# Swap by swap: a nanobody against an Actinomycetes protein

The target is an endonuclease/exonuclease/phosphatase family protein from Actinomycetes, or possibly one domain of it.

Target sequence: MLLVSANVNGIRAAVRRGGLAWLEAAAPDVVTLQEVRASDAELRAALAGSAFEGWHVAHVASTTKGRAGVAVLSRTAPLAVRESLRGPAGEEFAGAGRWVEADVVVGQSVVTVASAYVHTGEAGTPRQDEKMRFLSAMTQRLREWTDDGRCSRRRLTGSSR

Starting nanobody, numbered sequentially along the chain: QVQLVETGGGLVQAGGSLRLSCAASGSTFRIDIMGWFRQAPGKEREFVATIDSDSGKTYYADSVKGRFTISRDNGKNMVYLQMHSLKPEDTAIYYCAAVQNTSGRPRPREIYWGQGTQVTVSS

This is the structural model for those sequences.
Amino acid sequence: MLLVSANVNGIRAAVRRGGLAWLEAAAPDVVTLQEVRASDAELRAALAGSAFEGWHVAHVASTTKGRAGVAVLSRTAPLAVRESLRGPAGEEFAGAGRWVEADVVVGQSVVTVASAYVHTGEAGTPRQDEKMRFLSAMTQRLREWTDDGRCSRRRLTGSSR
Amino acid sequence: QVQLVETGGGLVQAGGSLRLSCAASGSTFRIDIMGWFRQAPGKEREFVATIDSDSGKTYYADSVKGRFTISRDNGKNMVYLQMHSLKPEDTAIYYCAAVQNTSGRPRPREIYWGQGTQVTVSS
């Protein structure tokens, strides 16, 4: 399985710069995107005419326009999609466009793939505390993958700004 | 070894309804996901619906949303597919699928398949 992660810093801008060509040339089985900065429809339109046209898209946009957004692209439909972290972190970061998981079939195997975006923090500020809470929740989620026995093959991908 | 037994397939008129059932047996491991795939003549097997045992959430292919409902018997390895408003395009062999837990071992989870049940929708 070839998994490629790309922080596109706006999918529409990346397409205008010819940014999908290198991703297409890699011929990946699964793609994760960060900083999509687009709606579901805009993302689908940006992928049209590329090698990823007709792929399945598990996308979580931020409720704040033009910010964040993460996706998992796969040739086959995922068996499950989880658009948030569990528990209090799922509630705190709902609509933030920073976490999506998908259970993807690759051959005869099921692989859990996540796309994550870690926002910028600044030391000594509430935004840094928020970043640390998000990172802690991600760590806990990865431990849950192991404990739940879903961790046969897993890929966490993401970027930080 | 997981064994999957499907029932409920058959011939139905367009606009009709069917309910498919699948029982999973022979597994000593937890079943993480159960669901349905289908394969029409000359086509690839395609996803229809799943239910995640961990979250209880259901997932559907776009082509069946609003017409099909997947459900699970409480605390059991049984899954159902209620199909309404059937169309000739729904004609296929329907396969039950299960993904079992690896018990934390670092090995691939595999999909197990039933033998399939024929659904034929006449116009």

Nothing here is measured: every structure and outcome is a computed prediction.

## Design 1: D32P

Does D32P, in the binder's CDR1 loop, hurt or help binding?

Prediction: It hurts.

D32 rests against the target's R150, and with proline there the model cannot place the binder with confidence. Proline removes a negative charge and restricts the backbone, and either might be the cause. The starting sequence remains the incumbent, the best design so far.

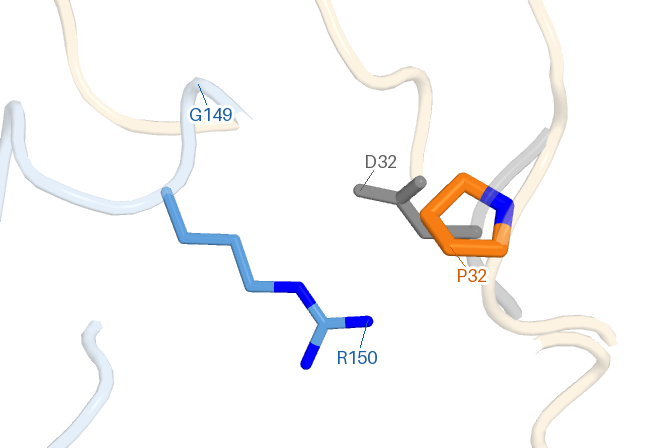
D32P near target G149 and R150, with the old side chain gray, the new one orange and target residues blue. These views use one predicted model apiece and draw its polar contacts as dashes; the text follows the consensus of the predictions, so the two can differ.

## Design 2: S103T and I111V

Would S103T and I111V, both in CDR3, change how the nanobody binds?

Prediction: Yes, it binds far more weakly.

In the incumbent, S103 only grazes target G149, while I111 packs against target V105. The variant has no reliable pose. A shorter valine may fail to fill that hydrophobic contact, but the two swaps cannot be judged separately. Both are dropped.

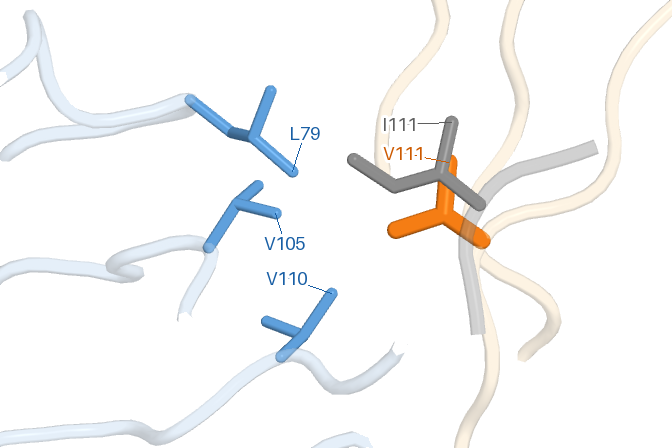
I111V with target L79, V105 and V110.

## Design 3: I33L and R107F

If the binder carried I33L in CDR1 and R107F in CDR3, would binding get stronger?

Prediction: Yes, it would.

L33 keeps the contact with target L79 and also reaches A80. F107 lies against target S152 and R153, where R107 offers a backbone hydrogen bond to S152. The binder's F47 and Y59 also close in on L79.

The added packing seems to outweigh the losses, which include the salt bridge from binder D52 to target R150. Both swaps enter the incumbent and share the credit.

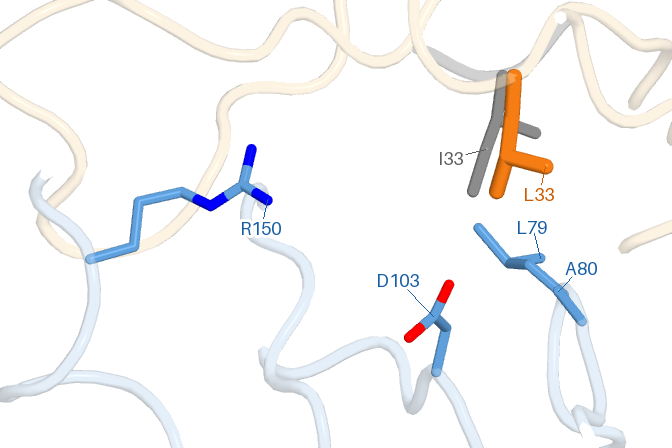
I33L with target L79, A80, D103 and R150.

## Design 4: P108L

Is P108L, in CDR3, a help or a hindrance?

Prediction: It helps.

The contacts do not explain this: P108 sits against target S109 and R153, whereas L108 finds no lasting partner. Removing proline may let the loop settle more comfortably. The swap is carried forward.

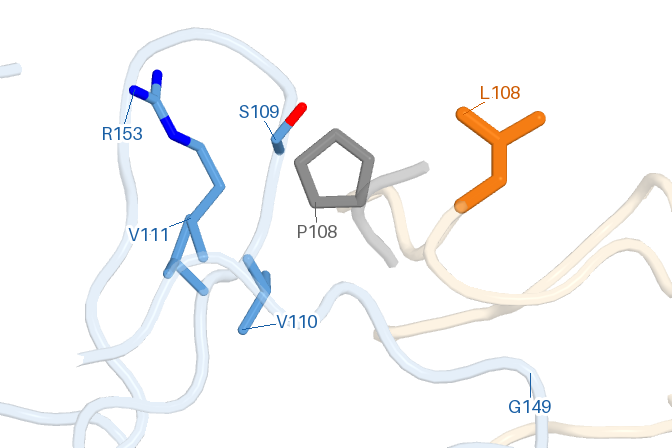
P108L with target S109, V110, V111, G149 and R153.

## Design 5: P106S

Would P106S make the nanobody bind any differently from the incumbent?

Prediction: Yes, more strongly.

In CDR3, P106 merely brushes target T146. S106 makes a backbone-to-backbone hydrogen bond with W145 in the same target helix, and binder F107 settles against T146. Serine has the backbone NH and flexibility that proline lacks, so the gain plausibly comes from the main chain. S106 joins the incumbent.

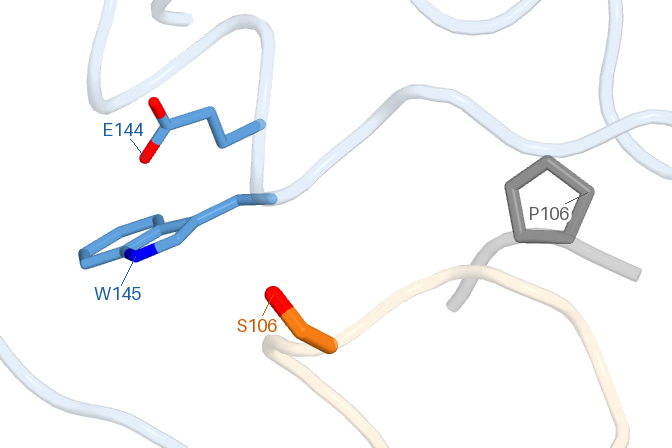
P106S near target E144 and W145, with the old binder laid onto the new pose.

## Design 6: I111L

Would binding strengthen with I111L in CDR3?

Prediction: No, it stays about the same.

Both residues form a backbone hydrogen bond with target Q108 and touch V110. Leucine trades packing against Q108 for target V105, apparently an even exchange between hydrophobic side chains of equal size. The incumbent is unchanged.

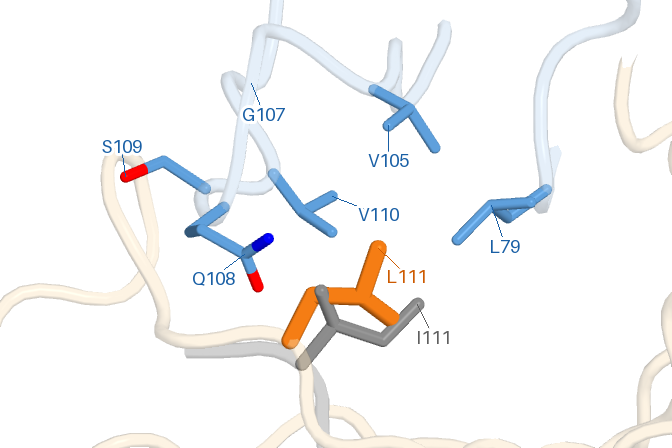
I111L with target L79, V105, Q108 and V110.

## Design 7: Y59S and S103D

Do Y59S in CDR2 and S103D in CDR3 hurt or help?

Prediction: They hurt.

Y59 covers L79, A80 and V81 on a target strand, while serine hardly reaches L79. Binder position 103 loses a faint contact with target D148, and the pose shifts. The missing ring is the likelier cause, although aspartate could also be repelled by D148. Neither swap is kept.

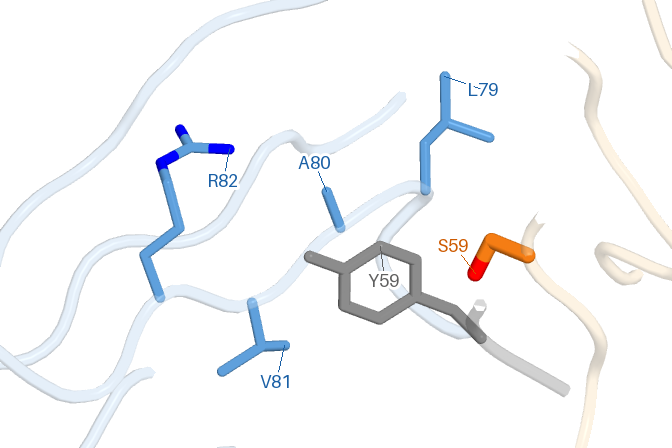
Y59S with target L79, A80, V81 and R82.

## Design 8: G104R and R105F

Would G104R and R105F, neighbors in CDR3, alter binding?

Prediction: No, essentially not.

Like the glycine it replaces, R104 only skims the target around W145 and D148. Position 105 goes from a similarly light touch to packing against target T146, to no evident benefit. These positions appear peripheral, and the incumbent stands.

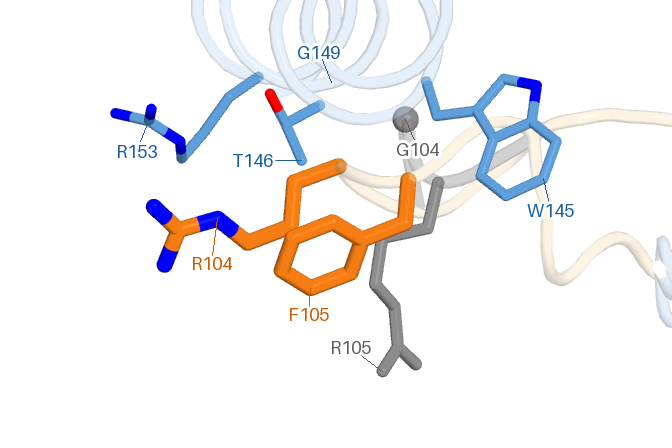
G104R and R105F near target W145, T146, G149 and R153, with the old binder laid onto the new pose.

## Design 9: L108S

If the binder carried L108S, would it hold on more tightly?

Prediction: No, binding weakens instead.

Both side chains make only glancing contact with target S109 and V110, and leucine also grazes V111. With serine, however, the binder's I111 loses its packing against V110. Leucine may therefore support this part of CDR3 indirectly, and it stays.

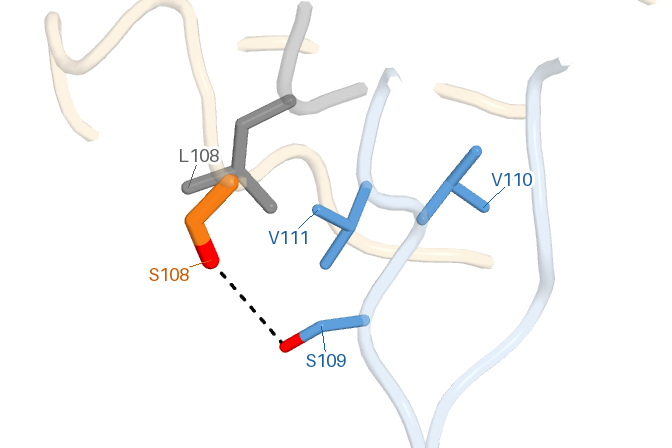
L108S with target S109, V110 and V111.

## Design 10: R105L, S106R and F107H

Do R105L, S106R and F107H together help or hurt?

Prediction: They hurt.

L105 remains at the fringe of the interface, and R106 keeps the backbone bond to target W145 while adding packing there. H107 preserves the backbone bond to target T112 and the contact with W145, but lets go of T146. A smaller, more polar ring may cover the helix less well, though no swap is isolated here. All three are discarded.

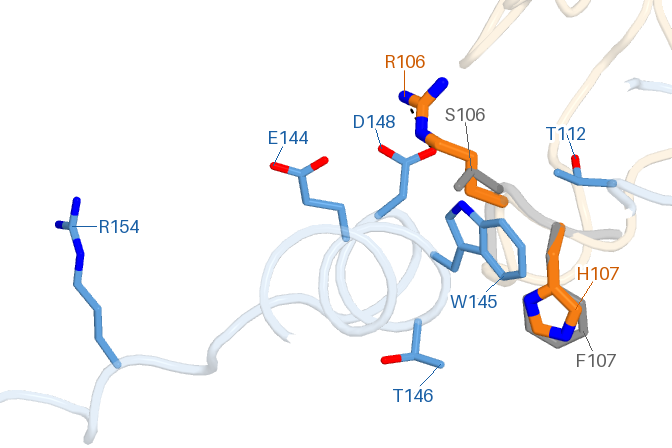
F107H and S106R with target T112, E144, W145 and T146.

## Design 11: R109S

Would R109S, in CDR3, make any difference to binding?

Prediction: Yes, it becomes far weaker.

Despite lying near the target's positive R82, R109 forms a salt bridge with target D103. Serine keeps the backbone bond to target V110 but cannot make the bridge. The pose shifts, and binder S106 and F107 lose their backbone bonds to the target. This suggests that arginine anchors the loop, and the incumbent retains it.

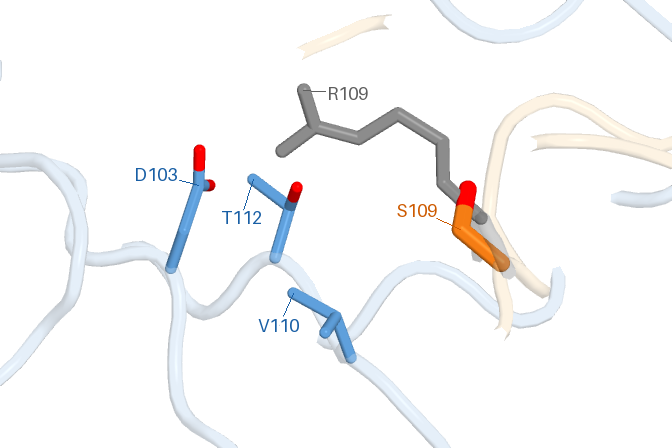
R109S with target D103, V110 and T112.

## Design 12: R105Q and F107A

Would the binder grip more strongly with R105Q and F107A?

Prediction: No, its grip weakens.

Q105 loses the arginine's already slight contacts. A107 leaves the phenylalanine's site at target T112, W145 and T146 for G149, R150 and S152. The pose changes, and binder S106 loses its bond to W145. The ring probably helps hold CDR3 against the helix, though Q105 may contribute to the loss. Neither swap goes forward.

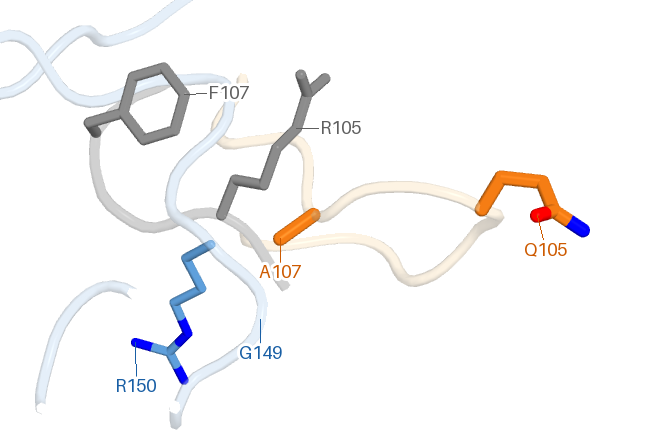
F107A and R105Q near target G149 and R150, with the old binder laid onto the new pose.

## Design 13: F107Y

Does F107Y hurt or help?

Prediction: Neither.

Tyrosine reproduces the phenylalanine's backbone bond with target T112 and its packing against W145 and T146. The shared ring seems to do the work, with the hydroxyl simply tolerated. The incumbent keeps F107.

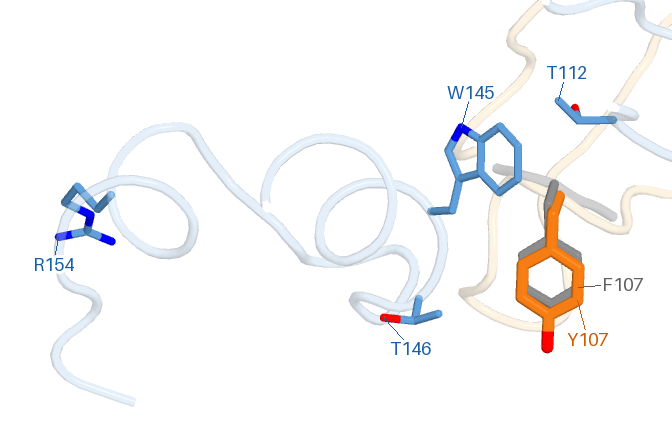
F107Y with target T112, W145, T146 and R154.

## Design 14: S53L, S106W and I111L

Would S53L in CDR2, with S106W and I111L in CDR3, change binding?

Prediction: Yes, it gets stronger.

W106 retains the serine's backbone bond to target W145 and spreads its large ring across target R82, T112, R141 and W145, spanning strands and helix. Tryptophan is well suited to lying against arginine and aromatic side chains. Binder R109 also regains a hydrogen bond to T112.

Position 53 has no steady contact before or after, and L111 repeats the contacts that make no difference in design 6. W106 is thus the likeliest source of the gain, although it is not tested alone. All three swaps enter the incumbent.

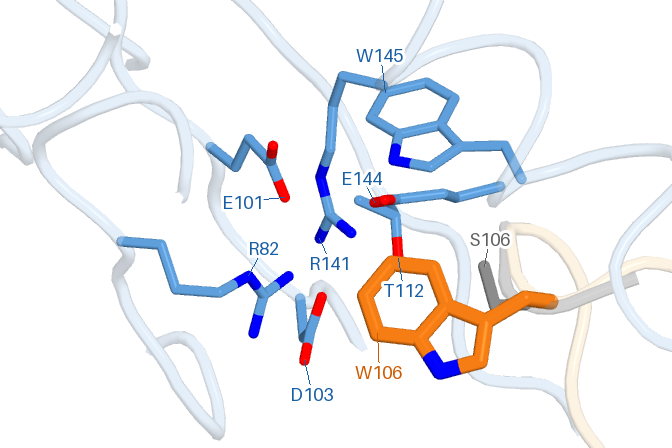
S106W with target R82, T112, R141 and W145.

## Design 15: T50V

If CDR2 carried T50V, would binding improve?

Prediction: No, it weakens greatly.

T50 both packs against target L79 and hydrogen-bonds to its backbone. Valine has nearly the same shape but no hydroxyl, and it makes no stable contact. Binder Y59 also comes away from target L79 and V81. The hydrogen bond appears to hold this patch in register, and T50 stays.

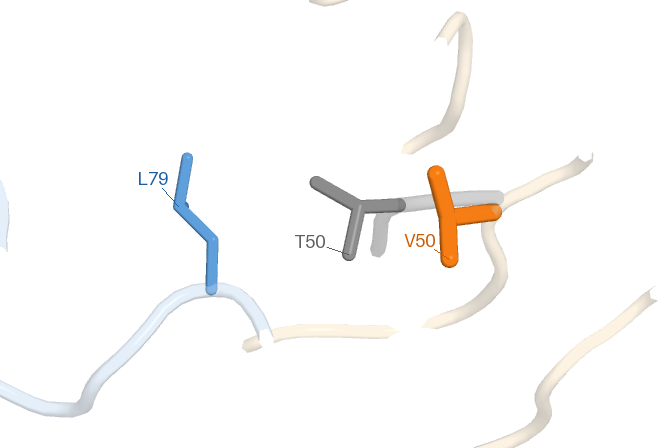
T50V beside target L79.

## Design 16: L33V, T50N and R109I

Do L33V, T50N and R109I, one in each CDR, help or hurt?

Prediction: They hurt severely.

In the incumbent, L33 and T50 meet target L79, while R109 pairs with target D103. No dependable pose emerges for the variant, so its contacts are unknown. Losing the salt bridge would fit design 11, but any of the three may contribute, and none is kept.

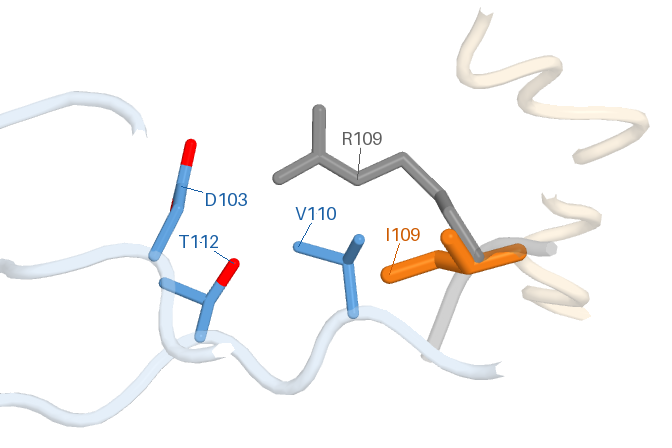
R109I near target D103, V110 and T112, with the variant laid onto the earlier design's pose.

## Design 17: T50N

Would T50N alone leave the nanobody binding any differently?

Prediction: Yes, more weakly.

Asparagine keeps the hydrogen bond to the backbone of target L79 but loses the packing there, as do binder F47 and Y59. A new salt bridge from binder D54 to target R150 does not make up the difference. Together with the larger loss for valine, this suggests that both threonine's hydroxyl and its compact shape matter. The incumbent stands.

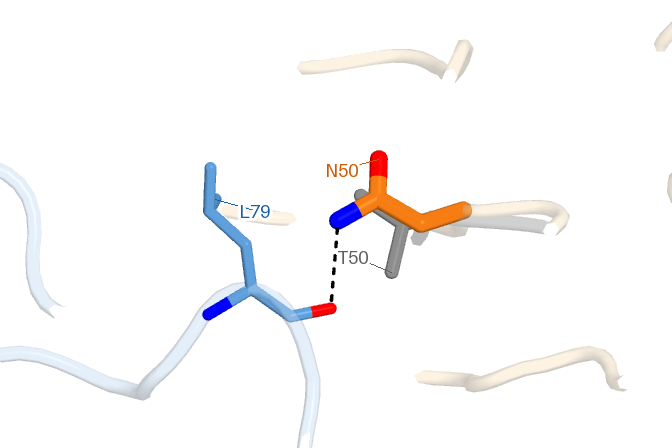
T50N beside target L79.

## The final design

The best overall is design 14, which carries I33L, S53L, P106W, R107F, P108L and I111L relative to the start. It is predicted to bind far better than the starting nanobody, with a confidently modelled interface.

Final sequence: QVQLVETGGGLVQAGGSLRLSCAASGSTFRIDLMGWFRQAPGKEREFVATIDLDSGKTYYADSVKGRFTISRDNGKNMVYLQMHSLKPEDTAIYYCAAVQNTSGRWFLRELYWGQGTQVTVSS

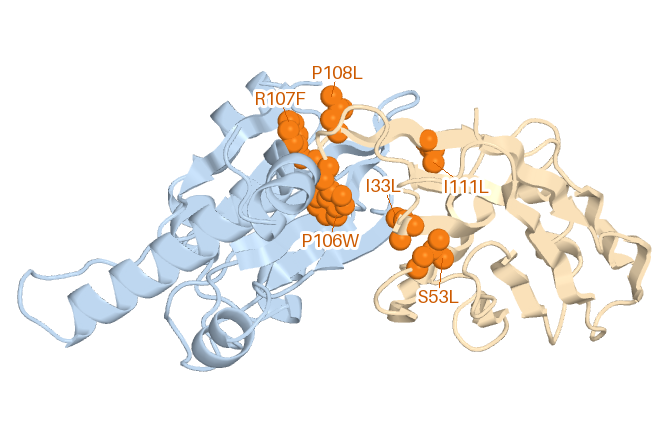
The final complex, with the target pale blue, the binder pale orange and side chains that differ from the start as orange spheres.

## What this target wants from a binder

The predictions favor a hydrophobic collar around target L79, built from the binder's L33, Y59 and framework residues F37 and F47. Within it, position 50 does best as threonine, which supplies both packing and a hydrogen bond to the target's backbone.

In CDR3, they favor backbone hydrogen bonds to target Q108, V110, T112 and W145, supported by well-matched side chains. That means tryptophan at binder position 106, phenylalanine or tyrosine at 107, arginine at 109 to pair with target D103, and leucine or isoleucine at 111. Binder V99 adds packing against V110, and leucine at 108 is preferred despite little direct contact.

They argue against proline at binder positions 32, 106 and 108, and against replacing T50 or R109. Shrinking Y59, F107 or the side chain at 111 also looks costly, though that evidence comes only from combined swaps.